Student: The target is UPF0738 protein Bsph_1225 from Lysinibacillus sphaericus: MRKIYTIETSNFEQDQLHFSLNDNEVNLQLKPAGQLIADSDDFAFIYLLDAGEDYHYLRFPPSSWENLVHILQKKKDPILRINDEAIELINFYDELEMLVYNIEGNYNYGAEFVQTVEQHFKAILAE

The starting antibody Fv, numbered sequentially along each chain, is: VH: QVQLVQSGAEVKKPGASVKVSCKASGYTFASHLMHWVRQAPGQGLEWMGWILAALGIKNYAQKVQGRVTMTADTSTSTAYMDLRSLRSDDTAVYYCARESLRWGLDVWGQGTTVTVSS VL: DIVMTQTPLSLSVTPGQPASISCKSSQSLLRSSGNYYFYWYLQKPGQPPQLLIYEVSNRFSGVPDRFSGSGSGTDFTLKISRVEAEDVGIYYCMQSSYSPPTFGQGTKVEIK

Tutor: Every structure and binding effect here is a computed estimate, plausible perhaps, but unmeasured.

Student: The first candidate makes light-chain S32T and S33N. Both serines hydrogen-bond to target Asp94, and Ser32 also to target Glu97. How does affinity respond?

Tutor: Predicted affinity decreases, so the start remains the working design. Thr32 adds contact with target Tyr93, but Asn33 lacks the serine's backbone bond to Asp94. That loss may contribute, though the replacements aren't separated.

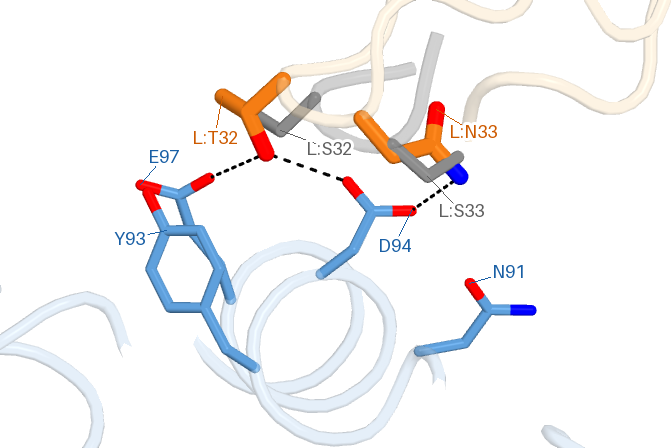
Light-chain S32T and S33N near target Asn91, Tyr93, Asp94 and Glu97, with old side chains gray, new ones orange and target residues blue. Throughout, dashed lines are the polar contacts of just the one model drawn; the text follows the consensus of the predictions, so the two can differ.

Student: Heavy-chain Ser31 contacts target Asp54 and Tyr55, Leu33 grazes target Gln35, and Ala54 rests against target Tyr57. Do S31V, L33Y and A54F tighten or loosen the modelled complex?

Tutor: They loosen it greatly and are dropped. No reliable binding arrangement emerges, so contacts can't explain why.

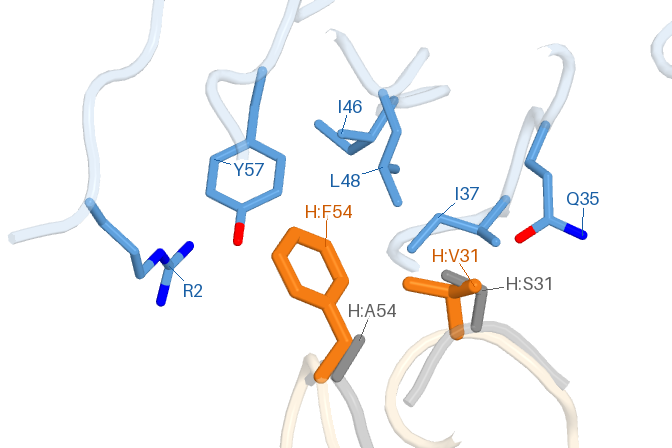
Heavy-chain A54F and S31V near target Arg2, Ile37 and Tyr57, with the old binder overlaid on the new pose.

Student: Heavy-chain S31D changes that same serine, and G104L a glycine with no lasting target contact. Keep or toss?

Tutor: Keep both; predicted binding improves greatly. In the first heavy-chain binding loop, Asp31 forms a salt bridge with target Arg2 and hydrogen-bonds to target Tyr57 and the Tyr55 backbone. Its carboxylate seems well suited to that positive charge and those donors. Leu104 makes no steady contact, and its share is unclear.

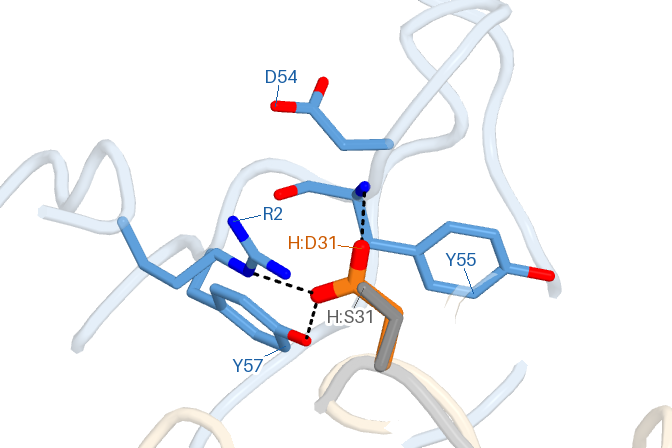
Heavy-chain S31D beside target Arg2, Asp54, Tyr55 and Tyr57.

Student: What's the binding outcome of heavy-chain D31S alone, replacing the partner of target Arg2?

Tutor: A predicted reduction, so Asp31 stays. Serine still contacts target Asp54 and Tyr55 but loses the salt bridge and the bond to Tyr57. This isolates a benefit from aspartate in this setting, plausibly through those interactions.

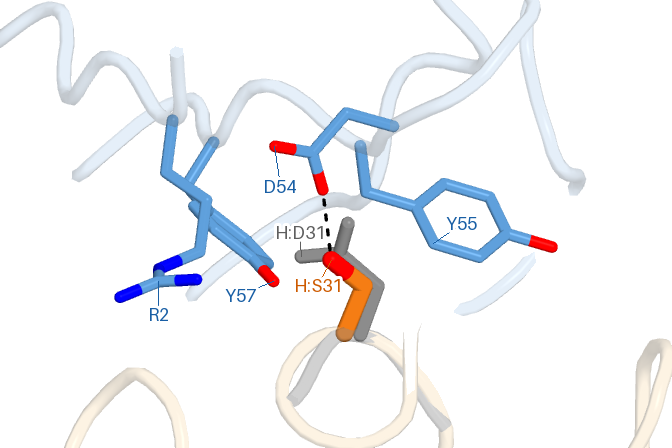
Heavy-chain D31S beside target Arg2, Asp54, Tyr55 and Tyr57.

Student: Next, heavy-chain D31Y replaces that aspartate, alongside light-chain N35I and S99H. Asn35 brushes target Asn91 and Asp94, and Ser99 meets target Asn102. What's the verdict?

Tutor: Unfavourable, with weaker predicted binding. Tyr31 hydrogen-bonds to target Lys3, Ile35 still brushes Asn91, and His99 still meets Asn102. Losing the charge pair with target Arg2 is one possible cause.

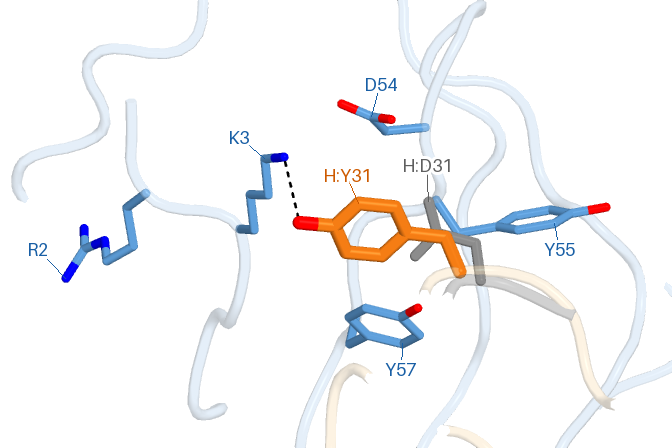
Heavy-chain D31Y among target Arg2, Lys3, Asp54, Tyr55 and Tyr57.

Student: Heavy-chain Ala30 only just reaches target Arg2 and Tyr57. What does A30P do to affinity?

Tutor: Computed affinity decreases. Pro30 lies against Arg2, but heavy-chain Ile57 leaves target Ile37 and light-chain Tyr37 loses its bond to target Asn91. Proline's rigid backbone may alter how the antibody sits.

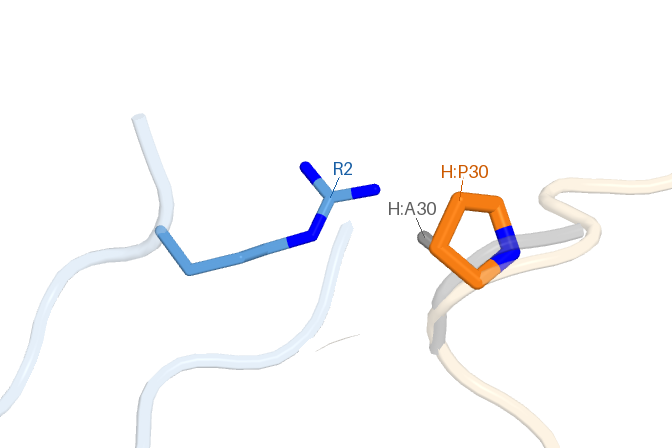
Heavy-chain A30P next to target Arg2.

Student: Light-chain Arg31 forms a salt bridge with target Asp94 and leans on target Met98. Does R31L tighten or loosen the complex?

Tutor: Neither; modelled binding is about the same, and Arg31 stays. Leucine has no stable contact, while heavy-chain Asn59 gains a hydrogen bond to target Tyr109. Gains elsewhere may compensate, or the salt bridge may be worth little.

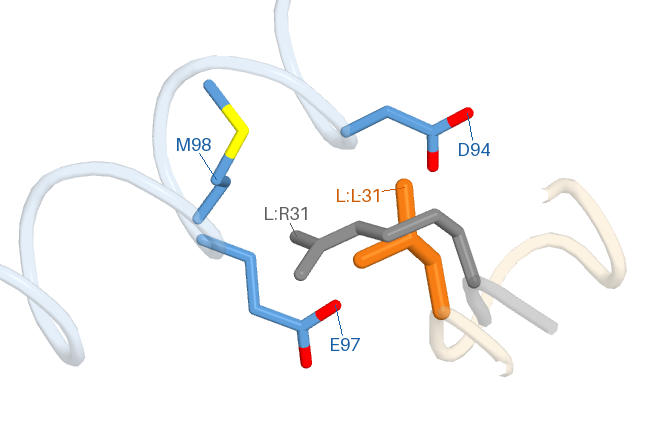
Light-chain R31L near target Asp94, Glu97 and Met98.

Student: Heavy-chain Leu52 sits against target Tyr57, and heavy-chain Ser100 skims target Tyr55. L52I with S100N: keep or toss?

Tutor: Toss; predicted binding worsens. Ile52 retains Tyr57 and Asn100 grazes target Glu53, but the antibody shifts and heavy-chain Asp31 loses its hold on Tyr55. That displacement may be the cost.

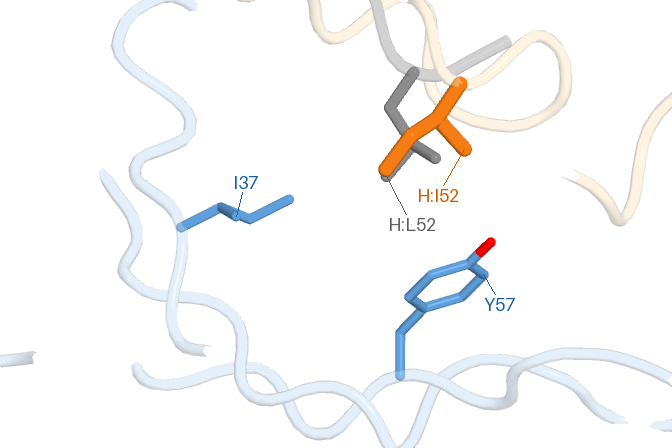
Heavy-chain L52I near target Ile37 and Tyr57.

Student: Light-chain S32T and S33N return, now with S99L. The serines contact target Glu97, Asp94 and Asn102, respectively. What's the binding outcome?

Tutor: A slight predicted improvement, and all three enter the working design. Thr32 hydrogen-bonds to target Asp94, and Asn33 to target Asn91. Leu99, in the third light-chain loop, contacts target Met98 and Asn102, with a backbone bond to the latter. Leucine plausibly suits the nonpolar methionine, but the heavy chain has also changed since the first candidate, so S99L can't take sole credit.

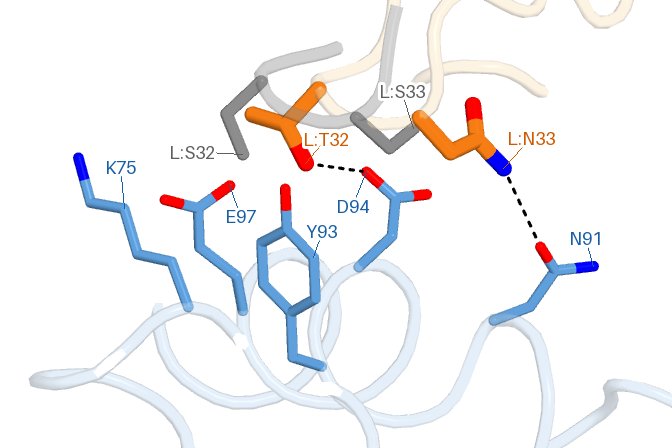
Light-chain S32T and S33N near target Asn91, Tyr93, Asp94 and Glu97.

Student: Heavy-chain Asp31 still pairs with target Arg2. What's the verdict on D31S in this working design?

Tutor: Neutral. Predicted binding is essentially unchanged, and Asp31 stays. Serine loses the salt bridge but bonds to target Asp54 and, through its backbone, target Tyr57. Heavy-chain Ser100 adds a backbone bond to target Tyr55. These may compensate, so aspartate's advantage seems to depend on context.

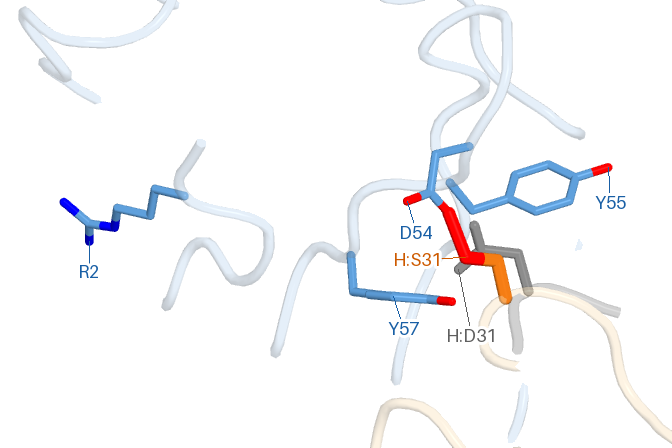
Heavy-chain D31S with target Arg2, Asp54, Tyr55 and Tyr57.

Student: Heavy-chain Ile57, in the second loop, lies against target Ile37 and Asp39. How does I57V affect affinity?

Tutor: Predicted affinity decreases. Valine keeps both contacts, so they don't explain it. Heavy-chain Thr28 and Asp31 lose hydrogen bonds to the target's backbone, suggesting that the shorter side chain alters the wider fit.

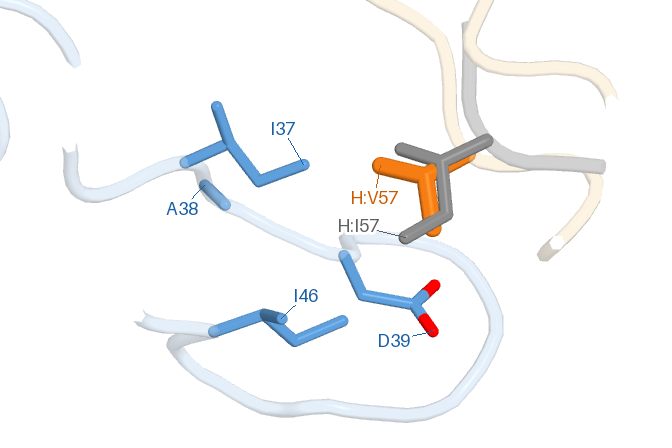
Heavy-chain I57V near target Ile37, Ala38, Asp39 and Ile46.

Student: Heavy-chain Arg102 pairs with target Glu95. Light-chain Arg31 pairs with target Asp94 and Glu97, and light-chain Asn33 bonds to target Asn91. Do R102K, R31Y and N33S tighten or loosen the complex?

Tutor: They probably loosen the modelled complex, and aren't kept. Lys102 bonds through its backbone to target Gln35, Tyr31 touches target Met98, and Ser33 touches Asp94. The combined loss of salt bridges and the Asn91 bond may be responsible.

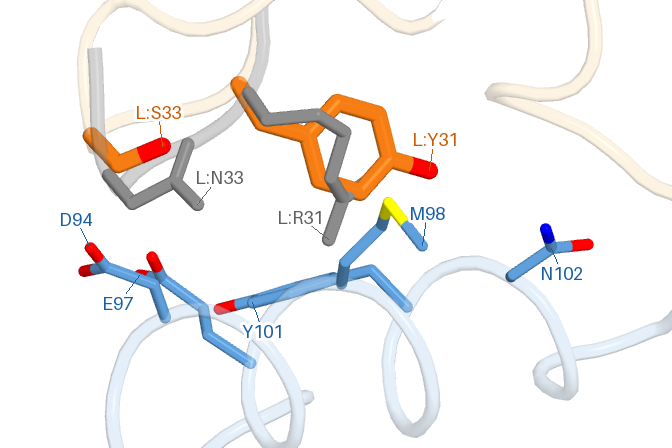
Light-chain R31Y and N33S near target Asp94, Glu97 and Met98, with the old binder overlaid on the new pose.

Student: Heavy-chain Glu99, in the third loop, hydrogen-bonds to target Gln35. E99D: keep or toss?

Tutor: Keep; predicted binding improves slightly. Asp99 hardly reaches Gln35, but heavy-chain Leu101 now rests on target Ala33 and Gln35. Heavy-chain Arg102 trades its salt bridge with target Glu95 for a bond to the Ala33 backbone. The shorter acid may let its neighbours settle more closely.

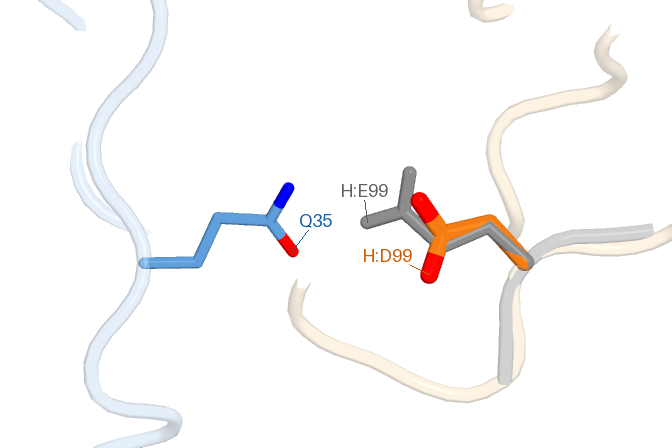
Heavy-chain E99D next to target Gln35.

Student: What's the binding outcome of heavy-chain D31I? The aspartate contacts target Arg2, Asp54, Tyr55 and Tyr57.

Tutor: A large predicted reduction. Isoleucine retains only the Tyr55 contact. Unlike aspartate or serine, its bulkier, nonpolar side chain cannot hydrogen-bond, which likely makes it a poor match for this polar patch.

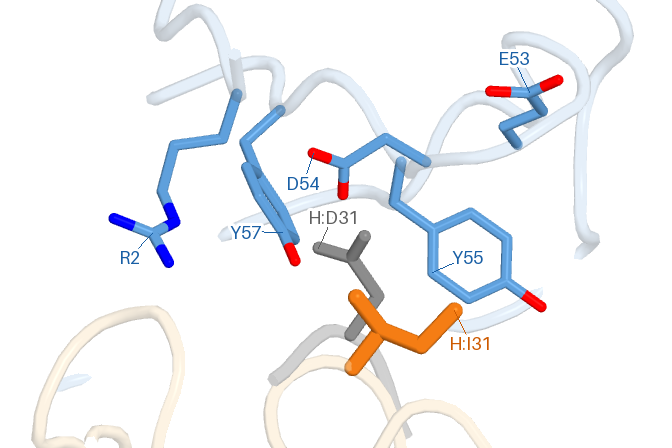
Heavy-chain D31I among target Arg2, Glu53, Asp54, Tyr55 and Tyr57.

Student: Heavy-chain Leu33 grazes target Gln35, while heavy-chain Gly56 has no consistent contact. What's the verdict on L33M with G56N?

Tutor: Neutral in the prediction, so neither is adopted. Met33 reaches target Ile37 as heavy-chain Ile57 loses it, perhaps an even trade. Asn56 finds no steady partner.

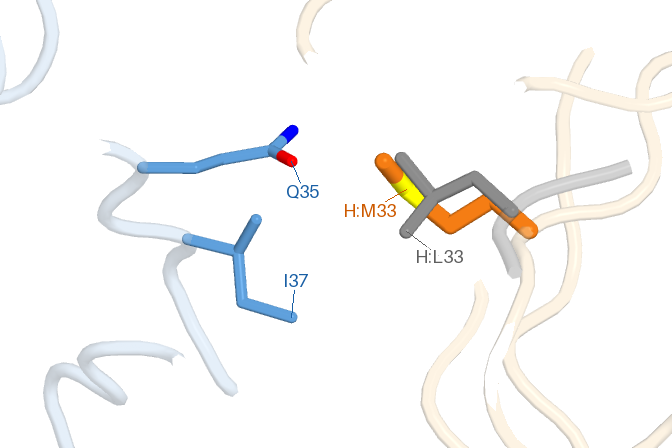
Heavy-chain L33M near target Gln35 and Ile37.

Student: Heavy-chain L33Y changes that leucine, and H32Y a neighbour with no lasting target contact. What happens to affinity?

Tutor: Predicted affinity decreases sharply. Tyr32 gains no steady contact and Tyr33 meets target Ile37, while heavy-chain Asp31 loses packing against target Arg2 and Asp54. The added bulk may displace the loop, though neither replacement is tested alone.

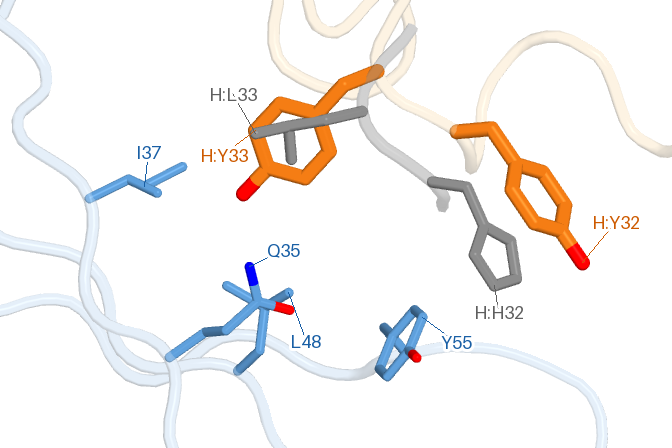
Heavy-chain L33Y and H32Y near target Gln35, Ile37, Leu48 and Tyr55.

Student: Which design is best overall?

Tutor: The one carrying heavy-chain S31D, E99D and G104L with light-chain S32T, S33N and S99L. It is predicted to bind far better than the start, with a confidently modelled interface: VH: QVQLVQSGAEVKKPGASVKVSCKASGYTFADHLMHWVRQAPGQGLEWMGWILAALGIKNYAQKVQGRVTMTADTSTSTAYMDLRSLRSDDTAVYYCARDSLRWLLDVWGQGTTVTVSS VL: DIVMTQTPLSLSVTPGQPASISCKSSQSLLRTNGNYYFYWYLQKPGQPPQLLIYEVSNRFSGVPDRFSGSGSGTDFTLKISRVEAEDVGIYYCMQSSYLPPTFGQGTKVEIK

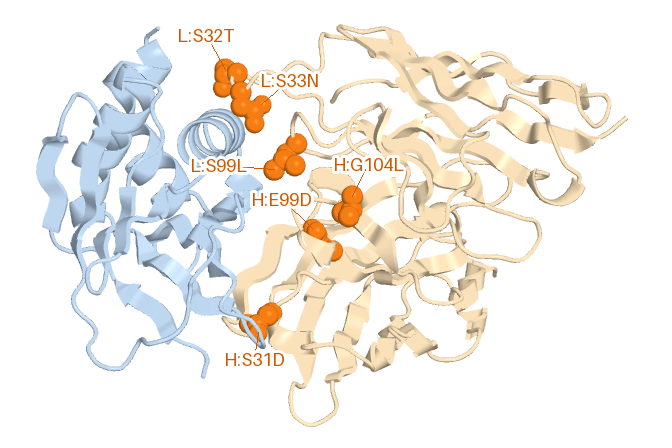
The final complex, with the target pale blue, the binder pale orange and side chains that differ from the start as orange spheres.

Student: What does this target want from a binder?

Tutor: The predictions favor a small polar residue at heavy-chain position 31, preferably aspartate, facing target Arg2, Tyr55 and Tyr57, although serine matches it in one setting. They favor nonpolar packing from heavy-chain Trp50, Leu52, Ala54, Leu55 and Ile57 across target Ile4, Ile37 and Tyr57. The shorter acid at heavy-chain position 99 helps slightly, with its neighbours Leu101 and Arg102 meeting target Ala33 and Gln35.

Light-chain Thr32 and Asn33 supply hydrogen bonds around target Asp94, and light-chain Leu99 covers target Met98, a set modestly favored together. Light-chain Arg31 forms salt bridges, yet leucine does about as well there.

The predictions argue against heavy-chain Ile31, Pro30 and Val57. They also disfavor the combinations that put tyrosine at heavy-chain positions 31 to 33, though no single tyrosine can be blamed.